Reading the interface of a nanobody with a YbjN domain

The starting design is a 125-residue nanobody (VHH) modelled against a bacterial YbjN domain-containing protein. Its CDR2 and nearby framework lie along a target helix, while CDR3 reaches across to a second helix, a loop and neighboring strands. All structures and binding effects here come from computation, and only experiments could confirm them.

Target sequence: MITDFLHKCGDTDKEFVSENEWWVVSGSVKVQIFLTNMEENAELVVAANLFPYPEQNAEVNAYVLKLNGTLKLKGVSFGIRNQHLILSYIRPVQGLDPGELEWIIASIAVIADEYDDFLIEKFKL

Starting nanobody: DVQLVESGGGLVQPGGSLRLSCAASGRTFSSLDFGWFRQAPGKEREFVVAIFPSGYAVDAVSLEGRFTISRDNAKNTVYLQINSLRPEDTAVYYCASGDKFGVINIKRVDFYDYWGQGTLVTVSS

Backbone model:
Amino acid sequence: MITDFLHKCGDTDKEFVSENEWWVVSGSVKVQIFLTNMEENAELVVAANLFPYPEQNAEVNAYVLKLNGTLKLKGVSFGIRNQHLILSYIRPVQGLDPGELEWIIASIAVIADEYDDFLIEKFKL
Amino acid sequence: DVQLVESGGGLVQPGGSLRLSCAASGRTFSSLDFGWFRQAPGKEREFVVAIFPSGYAVDAVSLEGRFTISRDNAKNTVYLQINSLRPEDTAVYYCASGDKFGVINIKRVDFYDYWGQGTLVTVSS
């Protein structure tokens, strides 16, 4: 299903890493898509790295935590993974349809693009 | 080919609301992506919101949820509801459409094949 969806996607760079991991790239936005396992109880994870974040900044952490608490991100959340500030969305694979997958990927990409440069500039990272 | 005609623009007071319409003709409406973009004087055309054939929508986060897109497949019409209007919302608003499955590029002007002529929204200061 996810592989078929990505083959249908228009003019975007894609990489089919494995049967349970893909990524999609446009400009500076790189969106990773993966399954937590290959069973029916798998979760879909869609994530984007915003920038390296090896030394945490208390002001940035407070700001993004506040953003997570708003309705503006529509289920997308800021987090820290592998020394990067990231955006992610996690849901069960069961019941996923192509429209939802499309929306999740687009939402991550739009939010990542809008906040990447903004946070760097605002907090002089 | 798809023809798009925007309507509903005009002069409004700050804090007011306005609904723009985009009438589409020429192809099967229900299979198309639609987007609204705007261009203020001296600025580049910027993304406002988009809606997929599924009915899911993605908006620019910086616009604080004040812009809501909807589609009426029976009337072949897309709407943009603009609330809490501000002087900085003064711009020509464009309806755009495409049949590509361009998920992470939904903000990019060059991924939309069809454009309307635009409708001017002026918010008095």

Residues are numbered sequentially along each chain, without an antibody numbering scheme. In CDR2, Phe52, Tyr56 and Val58 cover the target helix from Gly99 to Val110. In CDR3, Phe101 and Val103 meet target Phe5 and Glu102, and Ile104 rests on the target strand from Val24 to Ser26. Binder Asp59, Lys100 and Lys107 form salt bridges with target Lys74, Asp11 and Asp113, respectively. Each candidate carries substitutions in the nanobody and is compared with the template, the best design so far.

The first candidate, I104L in CDR3, is predicted to bind more tightly. Isoleucine touches target Val24, Val25, Ser26 and Ala109. Leucine gives up Ala109 but reaches Val29 and Val31, and its backbone hydrogen-bonds to target Asp11. Branching one carbon farther from the backbone probably helps it fit among these valines. This candidate becomes the template.

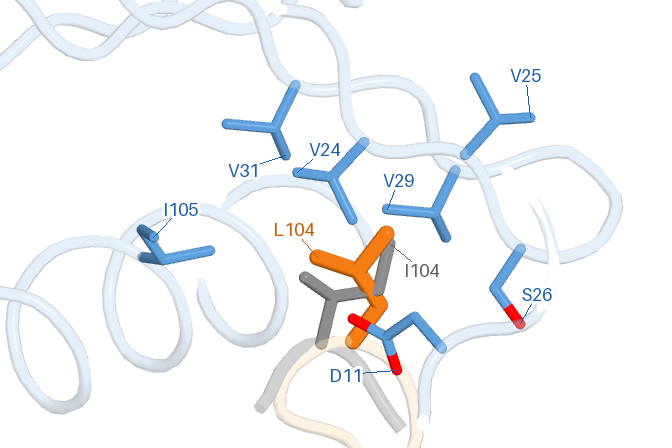
I104L beside target Asp11, Val24, Ser26, Val29 and Val31, with the old side chain in gray, the new one in orange and target residues in blue. The close-ups each come from a single predicted structure, whose polar contacts are dashed; the text counts only contacts that most of the models share.

L104Y ranks far worse. Tyrosine keeps target Val24 and Ser26 and picks up Cys9, Thr12 and Ile105, but loses Val25, Val29 and Val31. Its backbone hydrogen bond moves from Asp11 to Ser26. A large, flat ring with a polar tip seems a poor match for the site, and Leu104 stays.

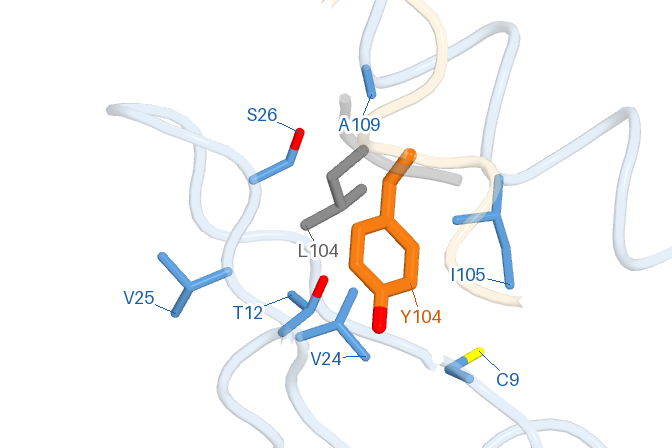
L104Y with target Cys9, Thr12, Val24, Ser26 and Ile105.

Combining F52M in CDR2 with F101M and V103Y in CDR3 is strongly disfavored by the calculation. Met52 trades target Ala106 for Trp103, and Met101 loses target Lys8 and Glu102. Tyr103 adds contact with target Cys9 and Val24 but lacks valine's backbone hydrogen bond to Asp11. Crowding by the tyrosine is plausible, though the three effects cannot be separated. The template is unchanged.

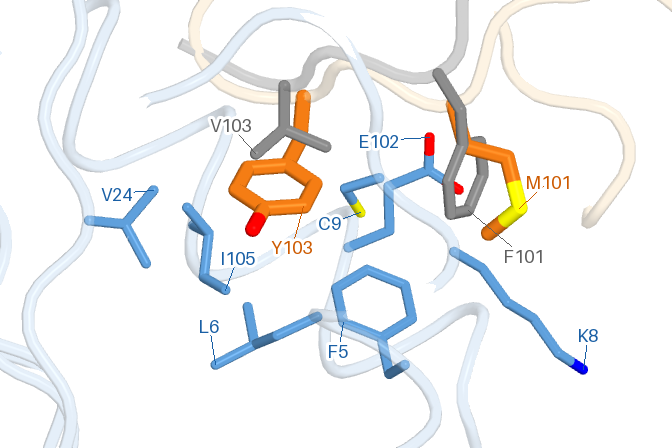
V103Y and F101M near target Phe5, Lys8, Cys9, Val24 and Glu102.

The candidate with S54G and V58K in CDR2, plus L104Y, also ranks far worse. It has no reliable placement on the target, so its contacts cannot be read. In the template, Ser54 only grazes the target, while Val58 covers target Ala106 and Val110, an unpromising surface for a charge. Since L104Y is already costly alone, we learn little about its companions, and all are dropped.

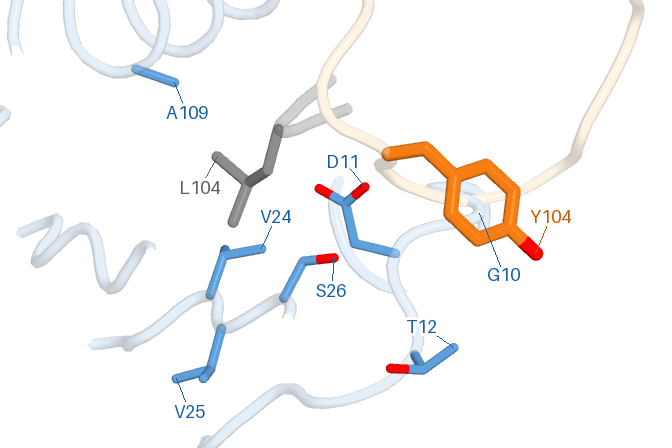
L104Y, laid onto the template's pose, near target Asp11, Thr12, Val24 and Ser26.

On its own, F101M ranks about the same as the template. Methionine loses target Glu102 but preserves the contacts with Phe5, Lys8 and Cys9 and the backbone hydrogen bond to Gly10. The ring appears dispensable, which points to F52M, V103Y or the combination as the source of the earlier loss. The template keeps Phe101.

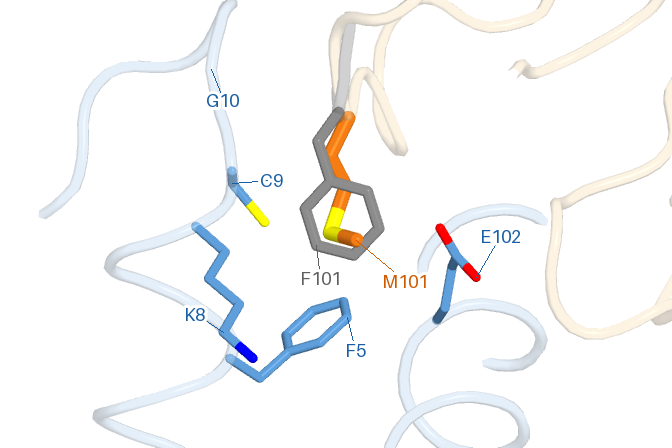
F101M beside target Phe5, Lys8, Cys9, Gly10 and Glu102.

F52S, Y56F and L104R together are predicted to bind much more weakly, and the template stands. The model cannot settle on a pose. Chemically, the substitutions remove the ring lying on target Glu102 and Ala106, strip the hydroxyl from the ring beside target Glu100 and Trp103, and put a charge where leucine meets the target's valines. Any of these could contribute.

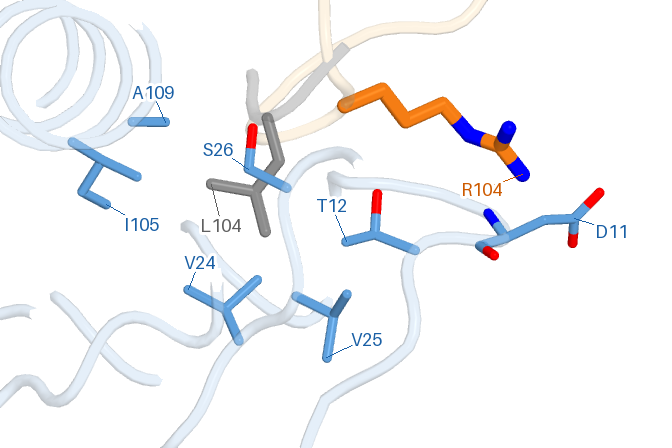
L104R near target Asp11, Val24, Val25, Ser26 and Ile105.

Pairing F52R with F101V is heavily disfavored and is not carried forward. Again the placement is too uncertain to interpret. Arginine might seem a natural partner for target Glu102, but it replaces a ring that also covers Ala106, and valine has less reach toward target Phe5 and Cys9 than phenylalanine. Neither substitution can be blamed individually.

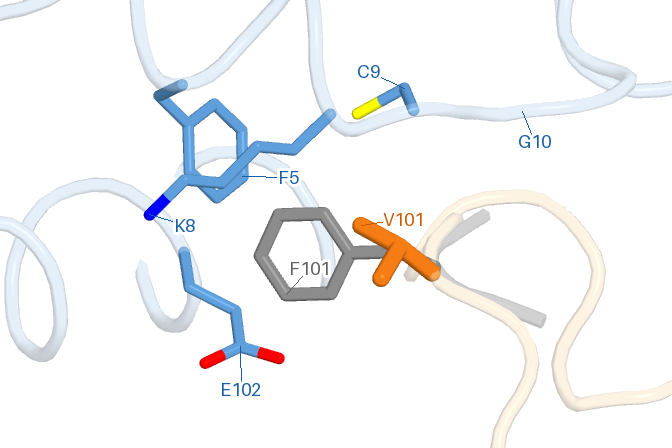
F101V near target Phe5, Lys8, Cys9 and Glu102.

With V58T and D59N in CDR2 and I106F in CDR3, the candidate ranks worse. Thr58 keeps target Val110 but loses Ala106. Asn59 gains a backbone hydrogen bond to target Glu114, and Phe106 settles against target Val110 and Asp113, where isoleucine only brushes Val110. However, the nanobody shifts, taking Phe52 off target Glu102 and Tyr56 off target Gly99 and Glu100. The new contacts apparently do not repay the lost packing, so the template remains.

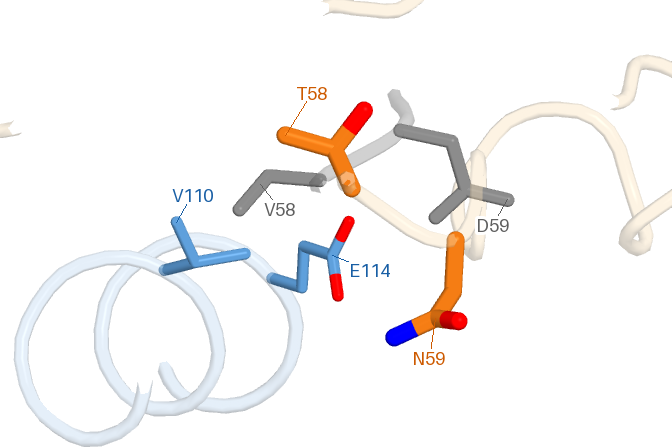
V58T and D59N with target Val110 and Glu114, the old binder laid onto the new pose.

D33I in CDR1 with V103P in CDR3 is favored by the calculation. Asp33 sits close to target Glu102, another negative charge, whereas isoleucine makes no lasting target contact. Pro103 keeps valine's packing on target Phe5, Glu102 and Ile105 and adds Ala106, although the backbone hydrogen bond to Asp11 goes. Binder Ile106 also closes onto target Val110. Relief of repulsion and a stiffer loop are both reasonable explanations, and both substitutions enter the template.

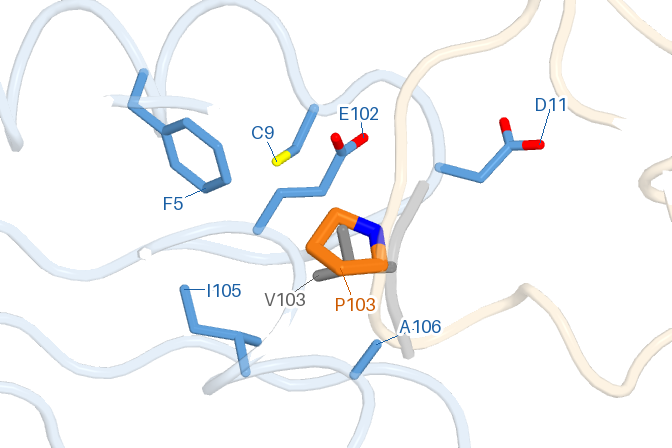
V103P beside target Phe5, Glu102, Ile105 and Ala106.

F101R with G102N, both in CDR3, leaves the ranking essentially unchanged. Arg101 retains target Lys8 and Cys9 but loses Phe5, Glu102 and the bond to Gly10. Asn102 touches target Thr12, where glycine has no regular partner. Farther away, framework Val61 and Ser62 lose their backbone hydrogen bonds to target Glu114. The contacts do not explain the even result, and the pair is set aside.

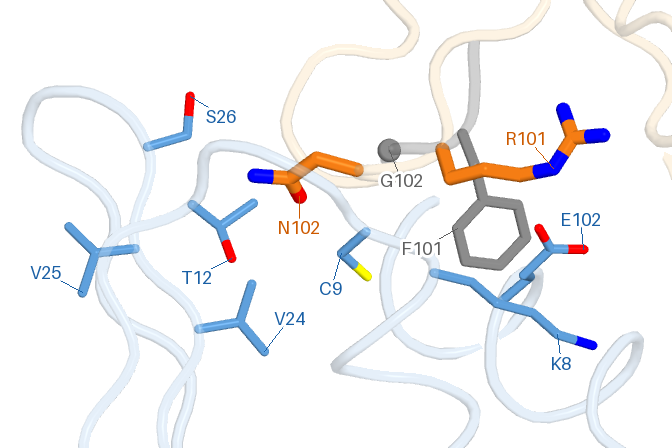
F101R and G102N near target Lys8, Cys9, Thr12 and Glu102.

F101R alone also ranks level with the template. Arginine keeps the backbone bond to target Gly10 and forms a salt bridge with Glu102, but gives up packing on Phe5, Lys8 and Cys9. This looks like an even exchange at a tolerant position, and the template is retained.

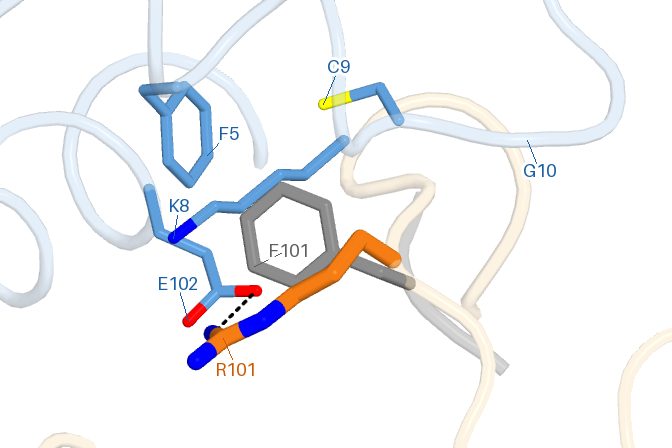
F101R with target Phe5, Lys8, Cys9, Gly10 and Glu102.

N105L in CDR3 is predicted to bind far more weakly. Asparagine hydrogen-bonds to target Ser26, while leucine merely skims target Gly27. In this setting a polar contact seems to be lost with no packing in return, so the template keeps Asn105.

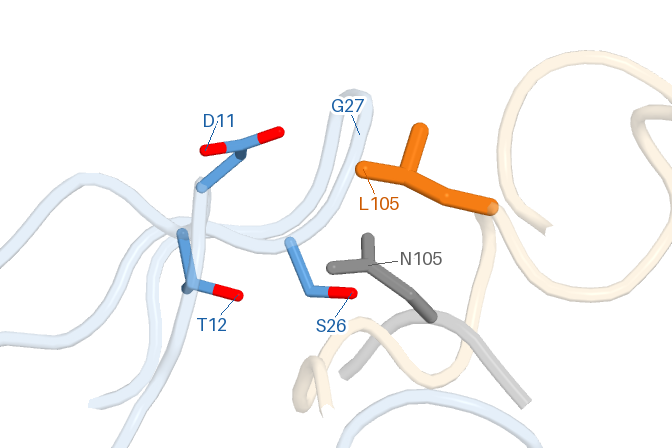
N105L near target Ser26 and Gly27.

The candidate carrying G102M and L104E ranks much worse and is discarded. Met102, like glycine, finds no consistent partner. Glu104 hydrogen-bonds to target Ser26 and touches Gly27, but abandons leucine's contacts with target Thr12, Val24, Val25 and Ile105. The pose moves, and binder Ala57 loses its backbone bond to target Trp103. A carboxylate probably suits this nonpolar site poorly, though losing glycine's flexibility may also matter.

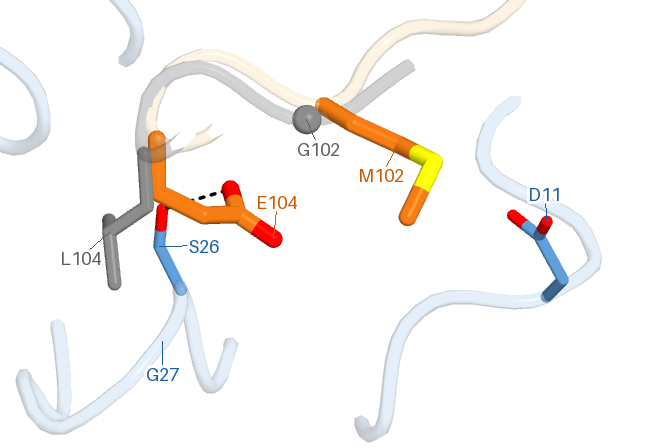
L104E and G102M with target Asp11, Ser26 and Gly27, the old binder laid onto the new pose.

Together, the CDR3 substitutions F101R, N105L and K107N are predicted to bind more tightly. Arg101 exchanges the ring's contacts for a backbone hydrogen bond to target Asp11. Leu105 loses the hydrogen bond to target Ser26 but now lies against Ser26 and Val29. Asn107 stays on target Val110 and replaces the salt bridge to Asp113 with a hydrogen bond. Since F101R alone is neutral and N105L alone is costly, the loop probably settles differently in combination. K107N is not tested alone, so the credit goes to the set, which forms the new template.

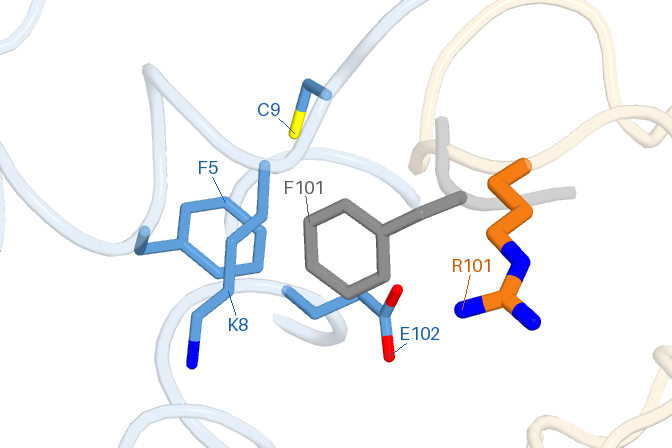
F101R near target Phe5, Lys8, Cys9 and Glu102.

L104K with L105K is strongly disfavored. Lys104 keeps target Thr12 and Ser26 but loses Val24, Val25 and Val29, and Lys105 hardly reaches target Ser26 and Gly27. Binder Val58 and Ile106 also lose packing on the target helix. Adjacent charges likely prefer water to the valine surface, and both leucines stay.

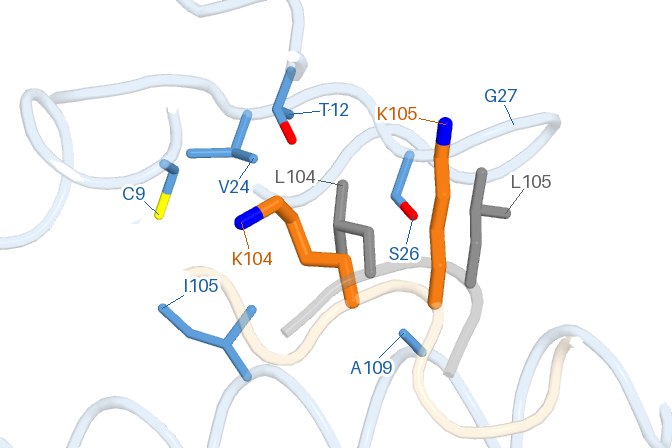
L104K and L105K near target Thr12, Val24, Ser26 and Gly27.

The best design overall therefore carries D33I, F101R, V103P, I104L, N105L and K107N. It ranks far better than the start, and its interface is modelled with confidence.

Final nanobody: DVQLVESGGGLVQPGGSLRLSCAASGRTFSSLIFGWFRQAPGKEREFVVAIFPSGYAVDAVSLEGRFTISRDNAKNTVYLQINSLRPEDTAVYYCASGDKRGPLLINRVDFYDYWGQGTLVTVSS

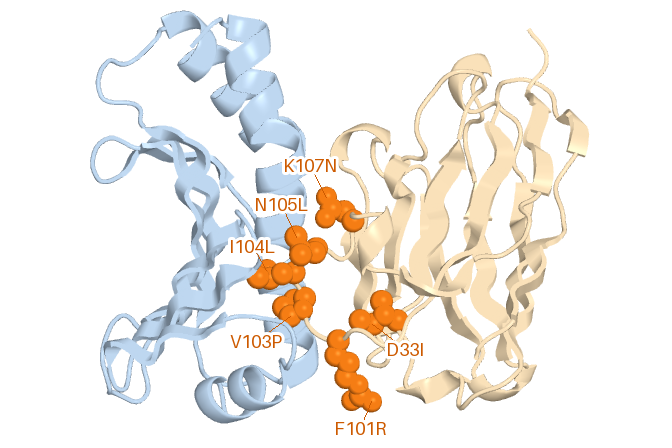
The whole final complex, with the target in pale blue, the binder in pale orange and side chains that differ from the start as orange spheres.

For this target, the predictions favor a medium-sized aliphatic side chain at binder position 104, specifically leucine, against target Val24, Val25 and Val29. Every candidate with tyrosine or a charge there ranks far worse. Compact Pro103 fits between target Phe5 and Ala106, and is favored together with removal of the binder's acid at position 33. Position 101 tolerates phenylalanine, methionine or arginine. Position 105 depends on context: asparagine suits target Ser26, while leucine is favored only alongside Arg101 and Asn107, where it reaches target Val29.

Along the target helix, the calculation favors keeping the binder's aromatic Phe52 and Tyr56 and nonpolar Val58, although these are only ever changed in groups. Polar contacts complete the modelled interface, with binder Asp59 pairing with target Lys74, framework Ser62 and Glu64 with target Glu114 and Lys72, and binder Asn107 and Arg108 with target Asp113. The changes to avoid, on these predictions, are bulk or charge at the valine patch and new contacts that come at the expense of CDR2 packing.